# Side-chain replacements in a minibinder against a YgjP-like protein

The starting design was a 75-residue minibinder against the YgjP-like metallopeptidase domain-containing protein from Sorangium cellulosum.

Target sequence: MRRGGNRPRGLAPEHRGAYARAALLDWYRRRAAERLPAWAAPWAQKLGVTFRRLVVTDQAKRWGSCSRGVLRLNWRVVQAPRALIDYVLAHELAHLIHDHHGREFWATLGRAMPDYEARKARLGELGPALL

Starting binder: NVFFLTDDEAAKMMSGLYNPALRYISLVEDPDPDEEELAKSREDALQLLPIMKELIKGFPQYRPYYNIVYDYLYN

The two are predicted to dock like this:
């Protein structure tokens, strides 16, 4: 038996979290799938790129990835303030132009999103709580 | 399988439920809200309220948050 965590209080164990956790996850995944493609589109236009599709993932340690025209976004990103969601979207879309985080990647992102450094710093501060 | 929630896990879940509903509450209090955002946030709150209701069965200390959201939706 593991040590740690608070003990549940006074309720039948089989009902306390199982339904609510599954329902909440399902809600967030559905909202992410509904909203993220629409939110990505203006950034794709601004960057001059097209993506083939956006898929919602449940990745343990990353906000997103991009390969072969497919954006993969962790559903948890939609819990962040909109400005940080926009940063993740623009970051992954910029990978359609530049594979690596070199100078030209950041220059390209910075032209589309001049305040990206501030957003990146905010995401670094908030991200552990959201993941 | 059946899962137990710790108090810390329940607090995180309640935050995840309540924060989108706070968007709706904020827009209801705005004297000149974006009507599309108001409608979208209301839909979110309506969908999250039943999930809040299930969570508070195990964590009744959060019932006041459920009541706040309920009141904004129906009063």
């Amino acid at each position: 038996m593991r040590r740690g965590g608070n003990r549940p209080r006074g309720l039948a164990p089989e009902h306390r979290g199982a339904y609510a956790r599954a329902a909440l996850l399902d809600w967030y995944r559905r909202r992410a799938a509904e909203r993220l493609p629409a939110w990505a589109a203006p950034w794709a236009q601004k960057l001059g790129v097209t993506f083939r599709r956006l898929v919602v993932t449940d990745q343990a340690k990353r906000w997103g990835s991009c390969s072969r025209g497919v954006l993969r976004l962790n559903w948890r990103v939609v819990q962040a303030p909109r400005a940080l969601i926009d940063y993740v979207l623009a970051h992954e879309l910029a990978h359609l132009i530049h594979d690596h985080h070199g100078r030209e990647f950041w220059a390209t992102l910075g032209r589309a999103m001049p305040d990206y450094e501030a957003r990146k710093a905010r995401l670094g501060e908030l991200g552990p709580a959201l993941l | 399988n059946v899962f137990f929630l710790t108090d810390d896990e329940a607090a995180k879940m309640m935050s995840g439920l309540y924060n989108p509903a706070l968007r709706y509450i904020s827009l209801v209090e705005d004297p000149d809200p974006d009507e599309e955002e108001l409608a979208k946030s209301r839909e979110d709150a309506l969908q999250l309220l039943p999930i809040m209701k299930e969570l508070i069965k195990g964590f009744p200390q959060y019932r006041p948050y459920y009541n706040i959201v309920y009141d904004y939706l129906y009063n």

All structures and outcomes here were predicted computationally, and none was checked by experiment.

The binder laid its first two helices against a target helix. From helix 1, M13 and L17 met target L24, P20 rested on target W27, and E9 paired with target R21. From helix 2, I51 covered target A20, A23 and L24, while D44, Q47 and L48 gathered around target W27. The binder's N-terminal loop lay beside target P13, E14 and G17. Throughout, residues belong to the binder unless marked as the target's.

## F3V+L5I+D8F+E9Q

This mutant was predicted to be neutral for binding. In the N-terminal loop, V3 and I5 both gained contact with target A18, while Q9 gave up the salt bridge to target R21. Position 8 stayed off the interface. Small gains and losses may have cancelled, and the starting design remained the parent sequence.

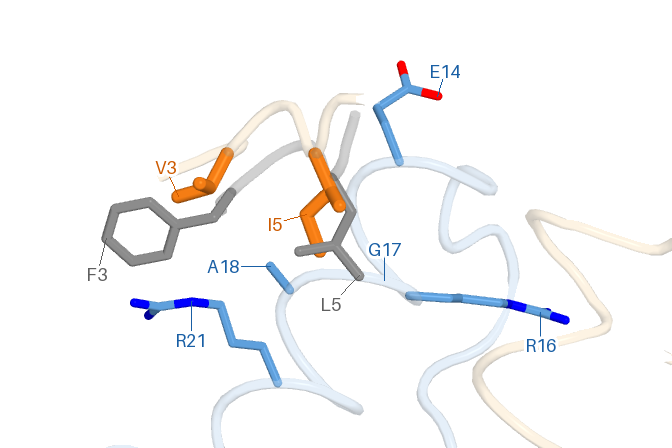
L5I and F3V beside target E14, R16, G17, A18 and R21, with old side chains gray, new ones orange and target residues blue. The close-ups each come from a single predicted structure, whose polar contacts are dashed; the text counts only contacts that most of the models share.

## D7E

The D7E mutant was expected to bind about as well as the parent sequence. The replacement lengthened a helix 1 side chain without changing its charge, and neither version held a steady contact with the target. It was not kept.

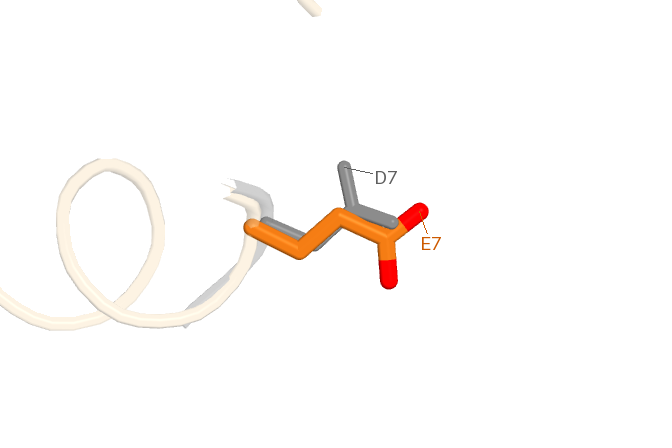
D7E, with the old binder laid onto the new pose and no target residue near enough to draw.

## D44L

Predicted affinity sank far below that of the parent sequence. On helix 2, D44 had rested against target W27 and formed salt bridges with target R31 and R35, whereas the mutant could not be placed reliably. Leucine offers arginines no countercharge, so losing the carboxylate was the likely cause. D44 stayed.

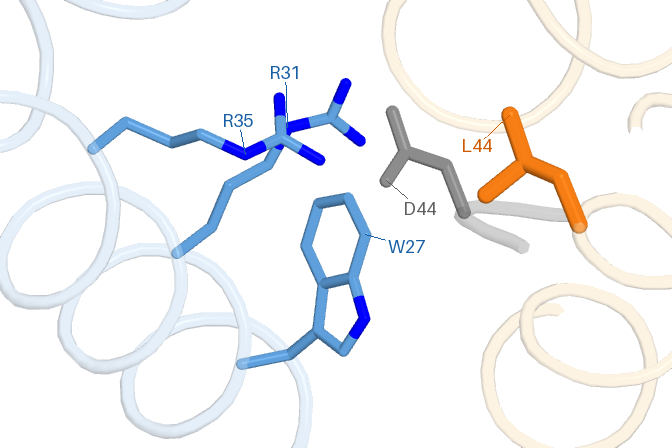
D44L beside target W27, R31 and R35.

## K40E

Following K40E, the binder was expected to hold the target more tightly. K40, on helix 2, had only grazed target R35, and E40 lay at the edge of target R31 and R35. With so little direct contact, the benefit probably came from exchanging repulsion for attraction near these arginines. This mutant became the parent sequence.

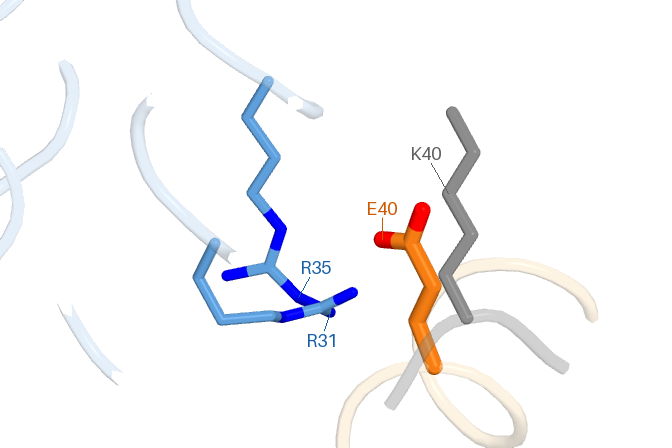
K40E near target R31 and R35.

## N1H+F3A+G16F+I51W

The computed verdict on this mutant was strongly destabilizing for binding, and it yielded no dependable pose. N1 and F3 had contributed little contact, while G16 had hydrogen-bonded through its backbone to target Y28. I51 had fitted against target A20, A23 and L24, where tryptophan may have been too bulky. No single replacement could be blamed, and none was retained.

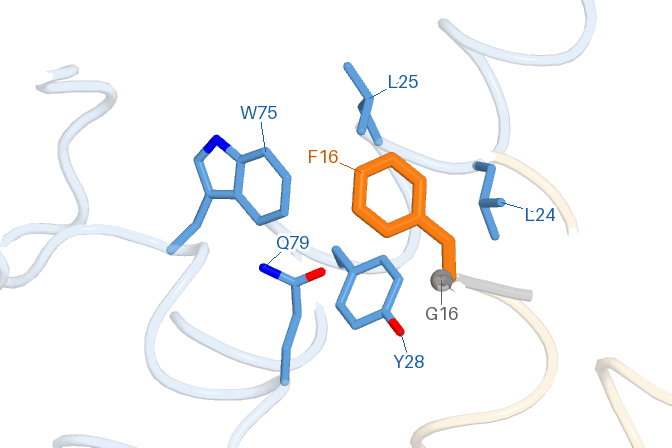
G16F among target L24, L25, Y28, W75 and Q79.

## F3E+F4D+L5I

This mutant was predicted to bind more avidly than the parent sequence. E3 only brushed target A18, and D4 traded the phenylalanine's contact with target E14 for a light touch on target H15. I5 settled against target G17 and R21, which L5 had scarcely reached in the parent sequence. An acidic loop may suit this arginine-rich stretch of the target, although the individual contributions were not separated. All three replacements were carried forward.

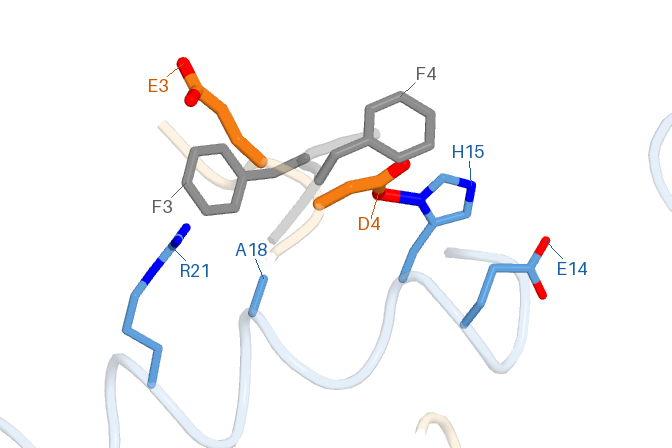
F3E and F4D with target E14, H15, A18 and R21.

## I5L+M13T+G16W+Q47S

Modelled affinity rose above that of the parent sequence. W16 kept the backbone hydrogen bond to target Y28 and spread its ring over target L24, L25 and W75, a hydrophobic surface that glycine could not cover. The restored L5 lay against target G17, A18 and R21 and made a main-chain hydrogen bond with target R16. The smaller T13 left target A20 and L24 but still met target R21, and S47 preserved the glutamine's hydrogen bonds to target W27 and R31.

Elsewhere, D4 reached target R16 and K12 bonded to the backbone of target A129 and L131, while E9 lost its salt bridge. Burial of the tryptophan was a plausible source of the gain, but it was not tested alone. The whole set entered the parent sequence.

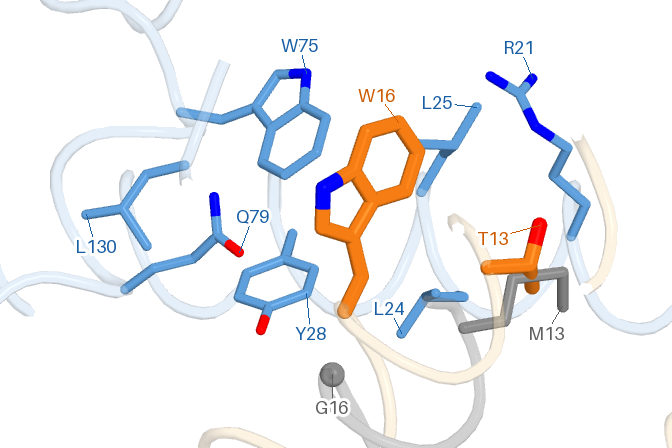
G16W and M13T with target R21, L24, L25, Y28 and W75.

## L5Y+L48I+F59Q

With these replacements, the binder was predicted to bind far less tightly. Y5 lost the leucine's hold on the target's R16 to R21 stretch, and Q59 abandoned the contacts that F59 had made with target R16 and G17. I48 still met target W27 and added target L24, but the binder shifted. Releasing both binder loops from the same target segment probably loosened that end of the interface. The parent sequence stood.

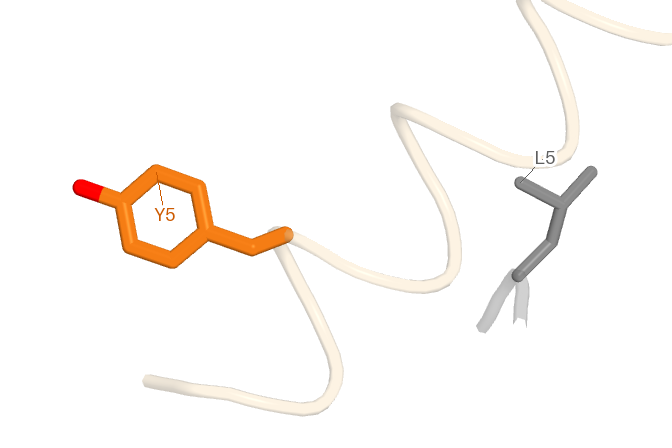
L5Y, with the old binder superimposed on the new pose and no target residue within drawing range.

## L5G+E43M+L48Y+L55N

This combination was computed to be severely destabilizing for binding, with no trustworthy placement on the target. Glycine removed the L5 side chain from the loop, tyrosine added bulk where L48 had met target W27, and asparagine put a polar group where L55 had covered target A20. E43 had only skimmed target R31. Disrupted leucine packing was a reasonable explanation, and the set was dropped.

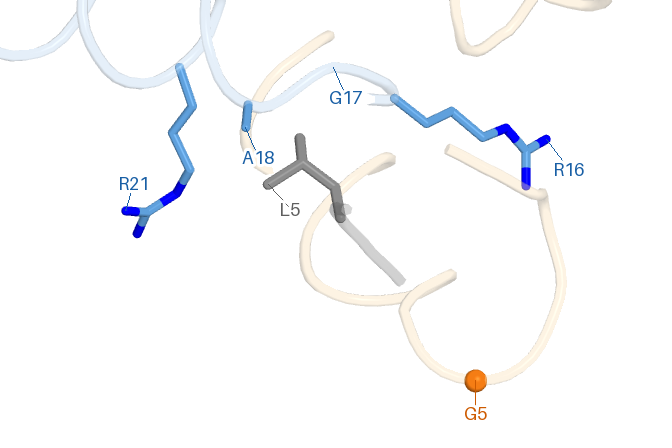
L5G laid onto the earlier design's pose, beside target R16, G17, A18 and R21.

## L17Q+E40L+E54Q

This mutant was expected to bind far less avidly than the parent sequence. L17 had contacted target L24, E54 had leaned on target A20, and E40 by now formed a salt bridge with target R35. No reliable pose emerged, so the cause could only be inferred: a hydrophobic contact had turned polar while helix 2 lost negative charge. Nothing was carried forward.

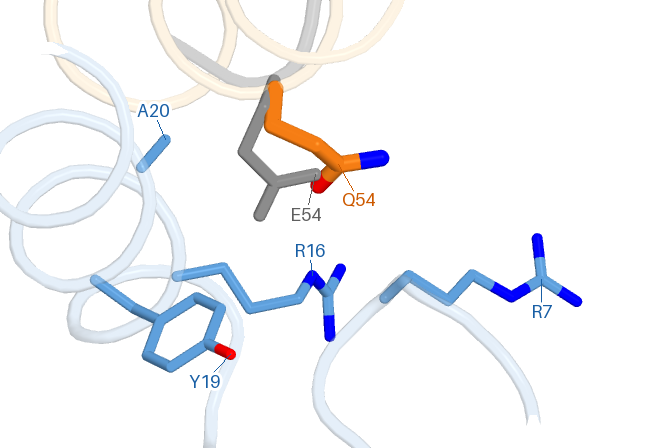
E54Q with target R7, R16, Y19 and A20.

## E3W+D7M+N19W+E40D

Predicted affinity fell far below that of the parent sequence. On helix 1, W19 exchanged a hydrogen bond to target Q79 for packing against target Q79, L126 and L130. The shorter D40 still touched target R35 but lost the salt bridge. W3 met target G17 and M7 had no steady partner, while D4 and L5 lost their links to target R16. The added contacts, including some with target P81 and R82, apparently did not repay those losses, and the mutant was set aside.

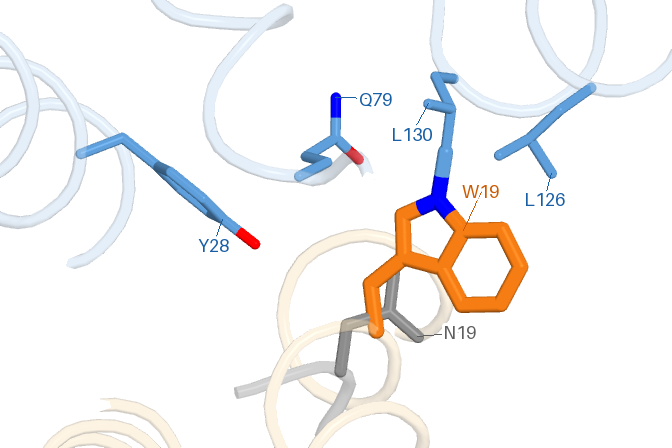
N19W beside target Y28, Q79, L126 and L130.

## V2T+P20W+S47W+L48V

After these replacements, the binder was expected to bind much less tightly, and its position was uncertain. P20, S47 and L48 had all engaged target W27, and V2 had rested on target H15 and Y19. The new tryptophans may have crowded target W27, and S47W also removed a hydrogen-bonding hydroxyl. The parent sequence was retained.

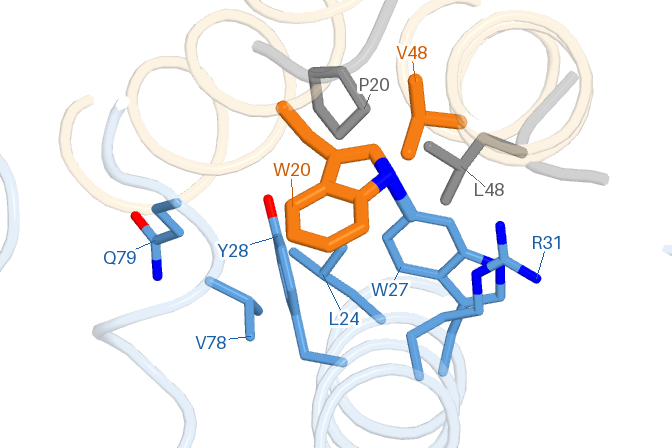
P20W and L48V around target L24, W27, Y28 and R31.

## T13V+W16G+G58Y+N67D

The prediction for this mutant was destabilizing for binding. G16 kept the backbone bond to target Y28 but uncovered target L24, L25 and W75, and K12 released the target's C-terminus, although E9 regained its salt bridge. V13 still met target R21, Y58 added packing against target R16, and D67 on helix 3 stayed clear of the target. Loss of the tryptophan ring was the likeliest cause, though not an isolated one. The mutant was not kept.

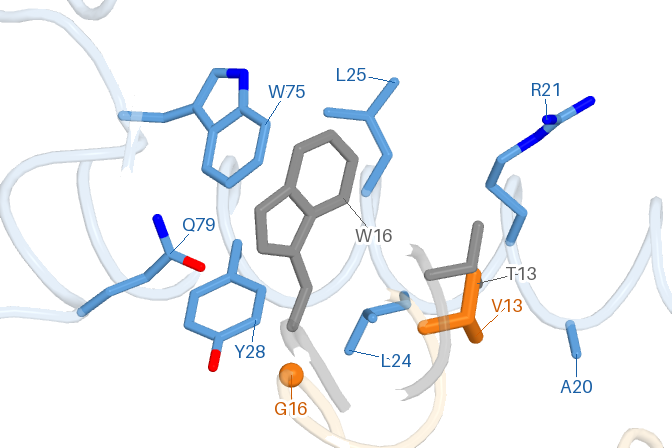
W16G and T13V with target R21, L24, L25, Y28 and W75.

## L5A+E40R+E54R

This mutant was predicted to bind much less avidly than the parent sequence. A5 lost the leucine's contacts, and R40 replaced a salt bridge with a positive charge close to target R35 and R82. R54 gained a hydrogen bond to target Y19, but the binder moved and D4 and K12 lost contacts. Repulsion and a detached loop probably both contributed, and the parent sequence stayed unchanged.

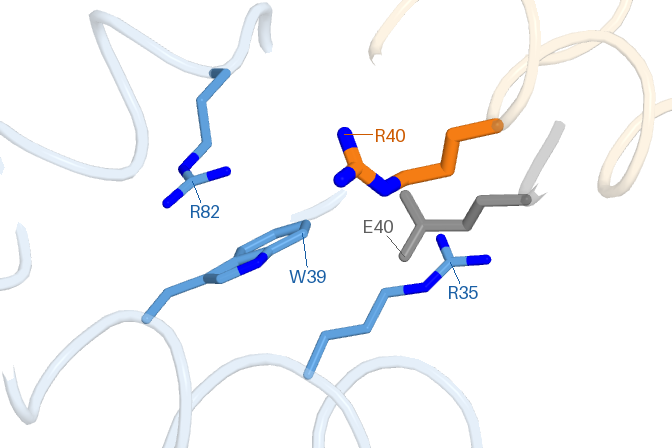
E40R near target R35, W39 and R82.

## D7Y+D44L+E54M

Computed affinity dropped far below that of the parent sequence. L44 lay against target W27 and R31 without the aspartate's salt bridges, M54 touched target Y19 and A20, and Y7 made no lasting contact. In the shifted pose E43 paired with target R31, but P20 left target W27 and E40 lost its packing on target R35. The result agreed with that of D44L alone, and the set was discarded.

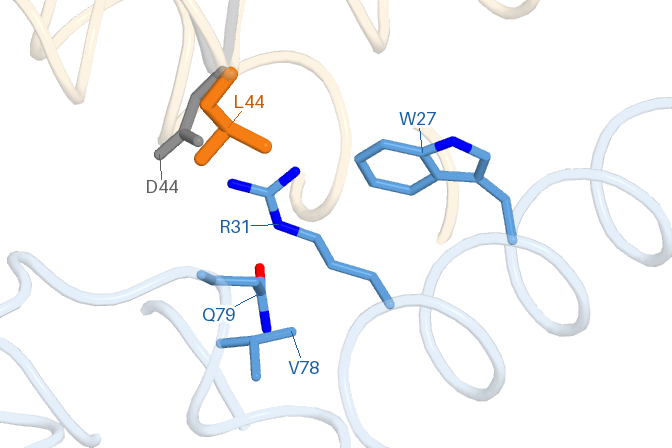
D44L with target W27, R31, V78 and Q79, the old binder laid onto the new pose.

## E3L+L5Q+P20W+S47E

Following these replacements, binding was predicted to be far weaker, with no credible pose. E3 had been peripheral, but L5 had tied the N-terminal loop to the target, and P20 and S47 had flanked target W27. A polar residue at position 5 and crowding near that target tryptophan were both plausible causes. None of the replacements was adopted.

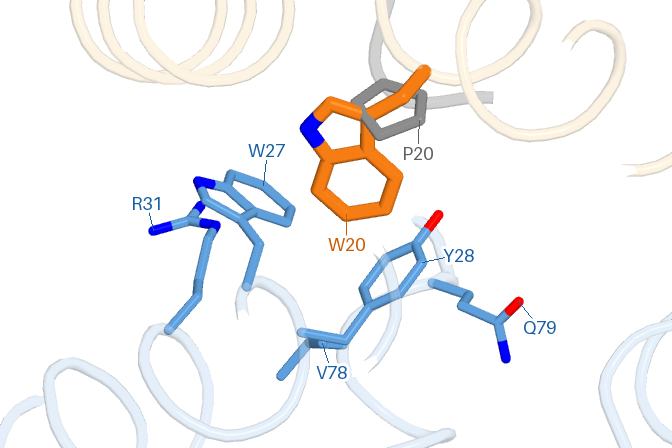
P20W beside target W27, Y28, R31, V78 and Q79.

## K12E+W16E+G58Y

This mutant was modelled as destabilizing for binding. E12 and E16 both formed salt bridges with target R21, and E16 also hydrogen-bonded to target Q79. In exchange, the binder lost the lysine's bonds to target A129 and L131 and the tryptophan's hydrophobic packing. Y58 touched target R16 without the glycine's backbone bond. The new charge pairs apparently could not make up the difference, although G58Y accompanied both removals of W16 and may have shared responsibility. The mutant was not retained.

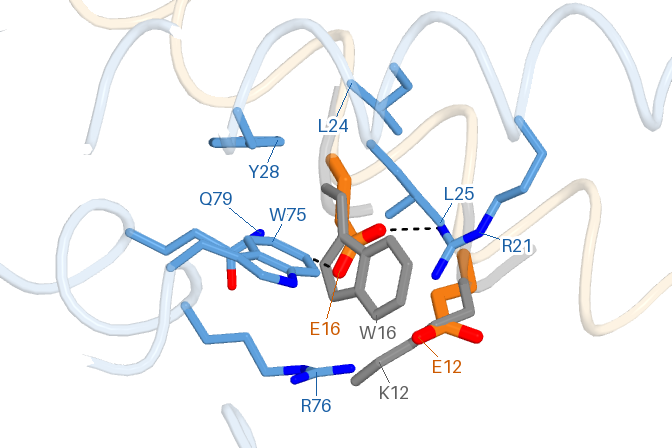
W16E and K12E with target R21, L24, L25, Y28, W75 and Q79.

## F3E+F4D+M13T+G16W+K40E+Q47S

The best design overall carried these six replacements, with position 5 back at leucine. It was predicted to bind far better than the starting design, and its interface was modelled with confidence.

Final binder: NVEDLTDDEAAKTMSWLYNPALRYISLVEDPDPDEEELAESREDALSLLPIMKELIKGFPQYRPYYNIVYDYLYN

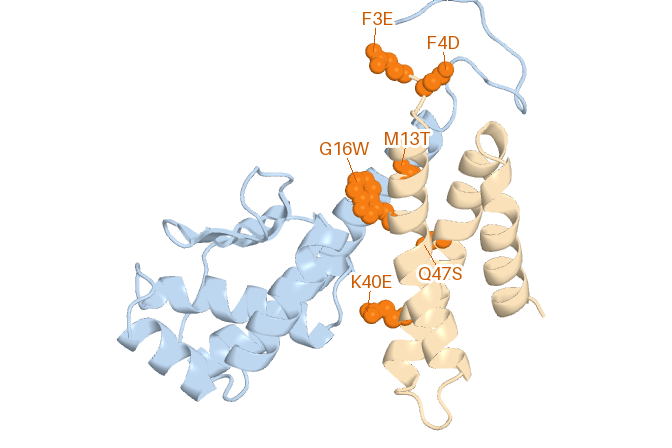
The final complex, with the target pale blue, the binder pale orange and side chains that differ from the start as orange spheres.

## What the target wants from a binder

The predictions favored acidic side chains on helix 2 facing target R31 and R35. D44 and E40 had the clearest support, because each was tested by a single replacement. On helix 1, the predictions favored W16 over target L24, L25 and W75, with K12 reaching the target's C-terminal backbone. That evidence came from combined replacements, and an aromatic residue at position 16 did not guarantee a gain, as the mutant containing G16F showed.

The favored interface also kept compact P20, hydrogen-bonding S47 and aliphatic L48 around target W27, with L17, I51 and L55 along the target's A20 to L24 surface. Leucine or isoleucine at position 5, together with F59, held the target loop around G17.

The predictions argued against leucine at position 44 and positive charge at position 40. More tentatively, they disfavored large aromatics at positions 20, 47, 48 and 51, and tiny or polar residues at position 5. New contacts elsewhere did not rescue mutants that gave up the salt bridges of helix 2 or the hydrophobic cover at position 16.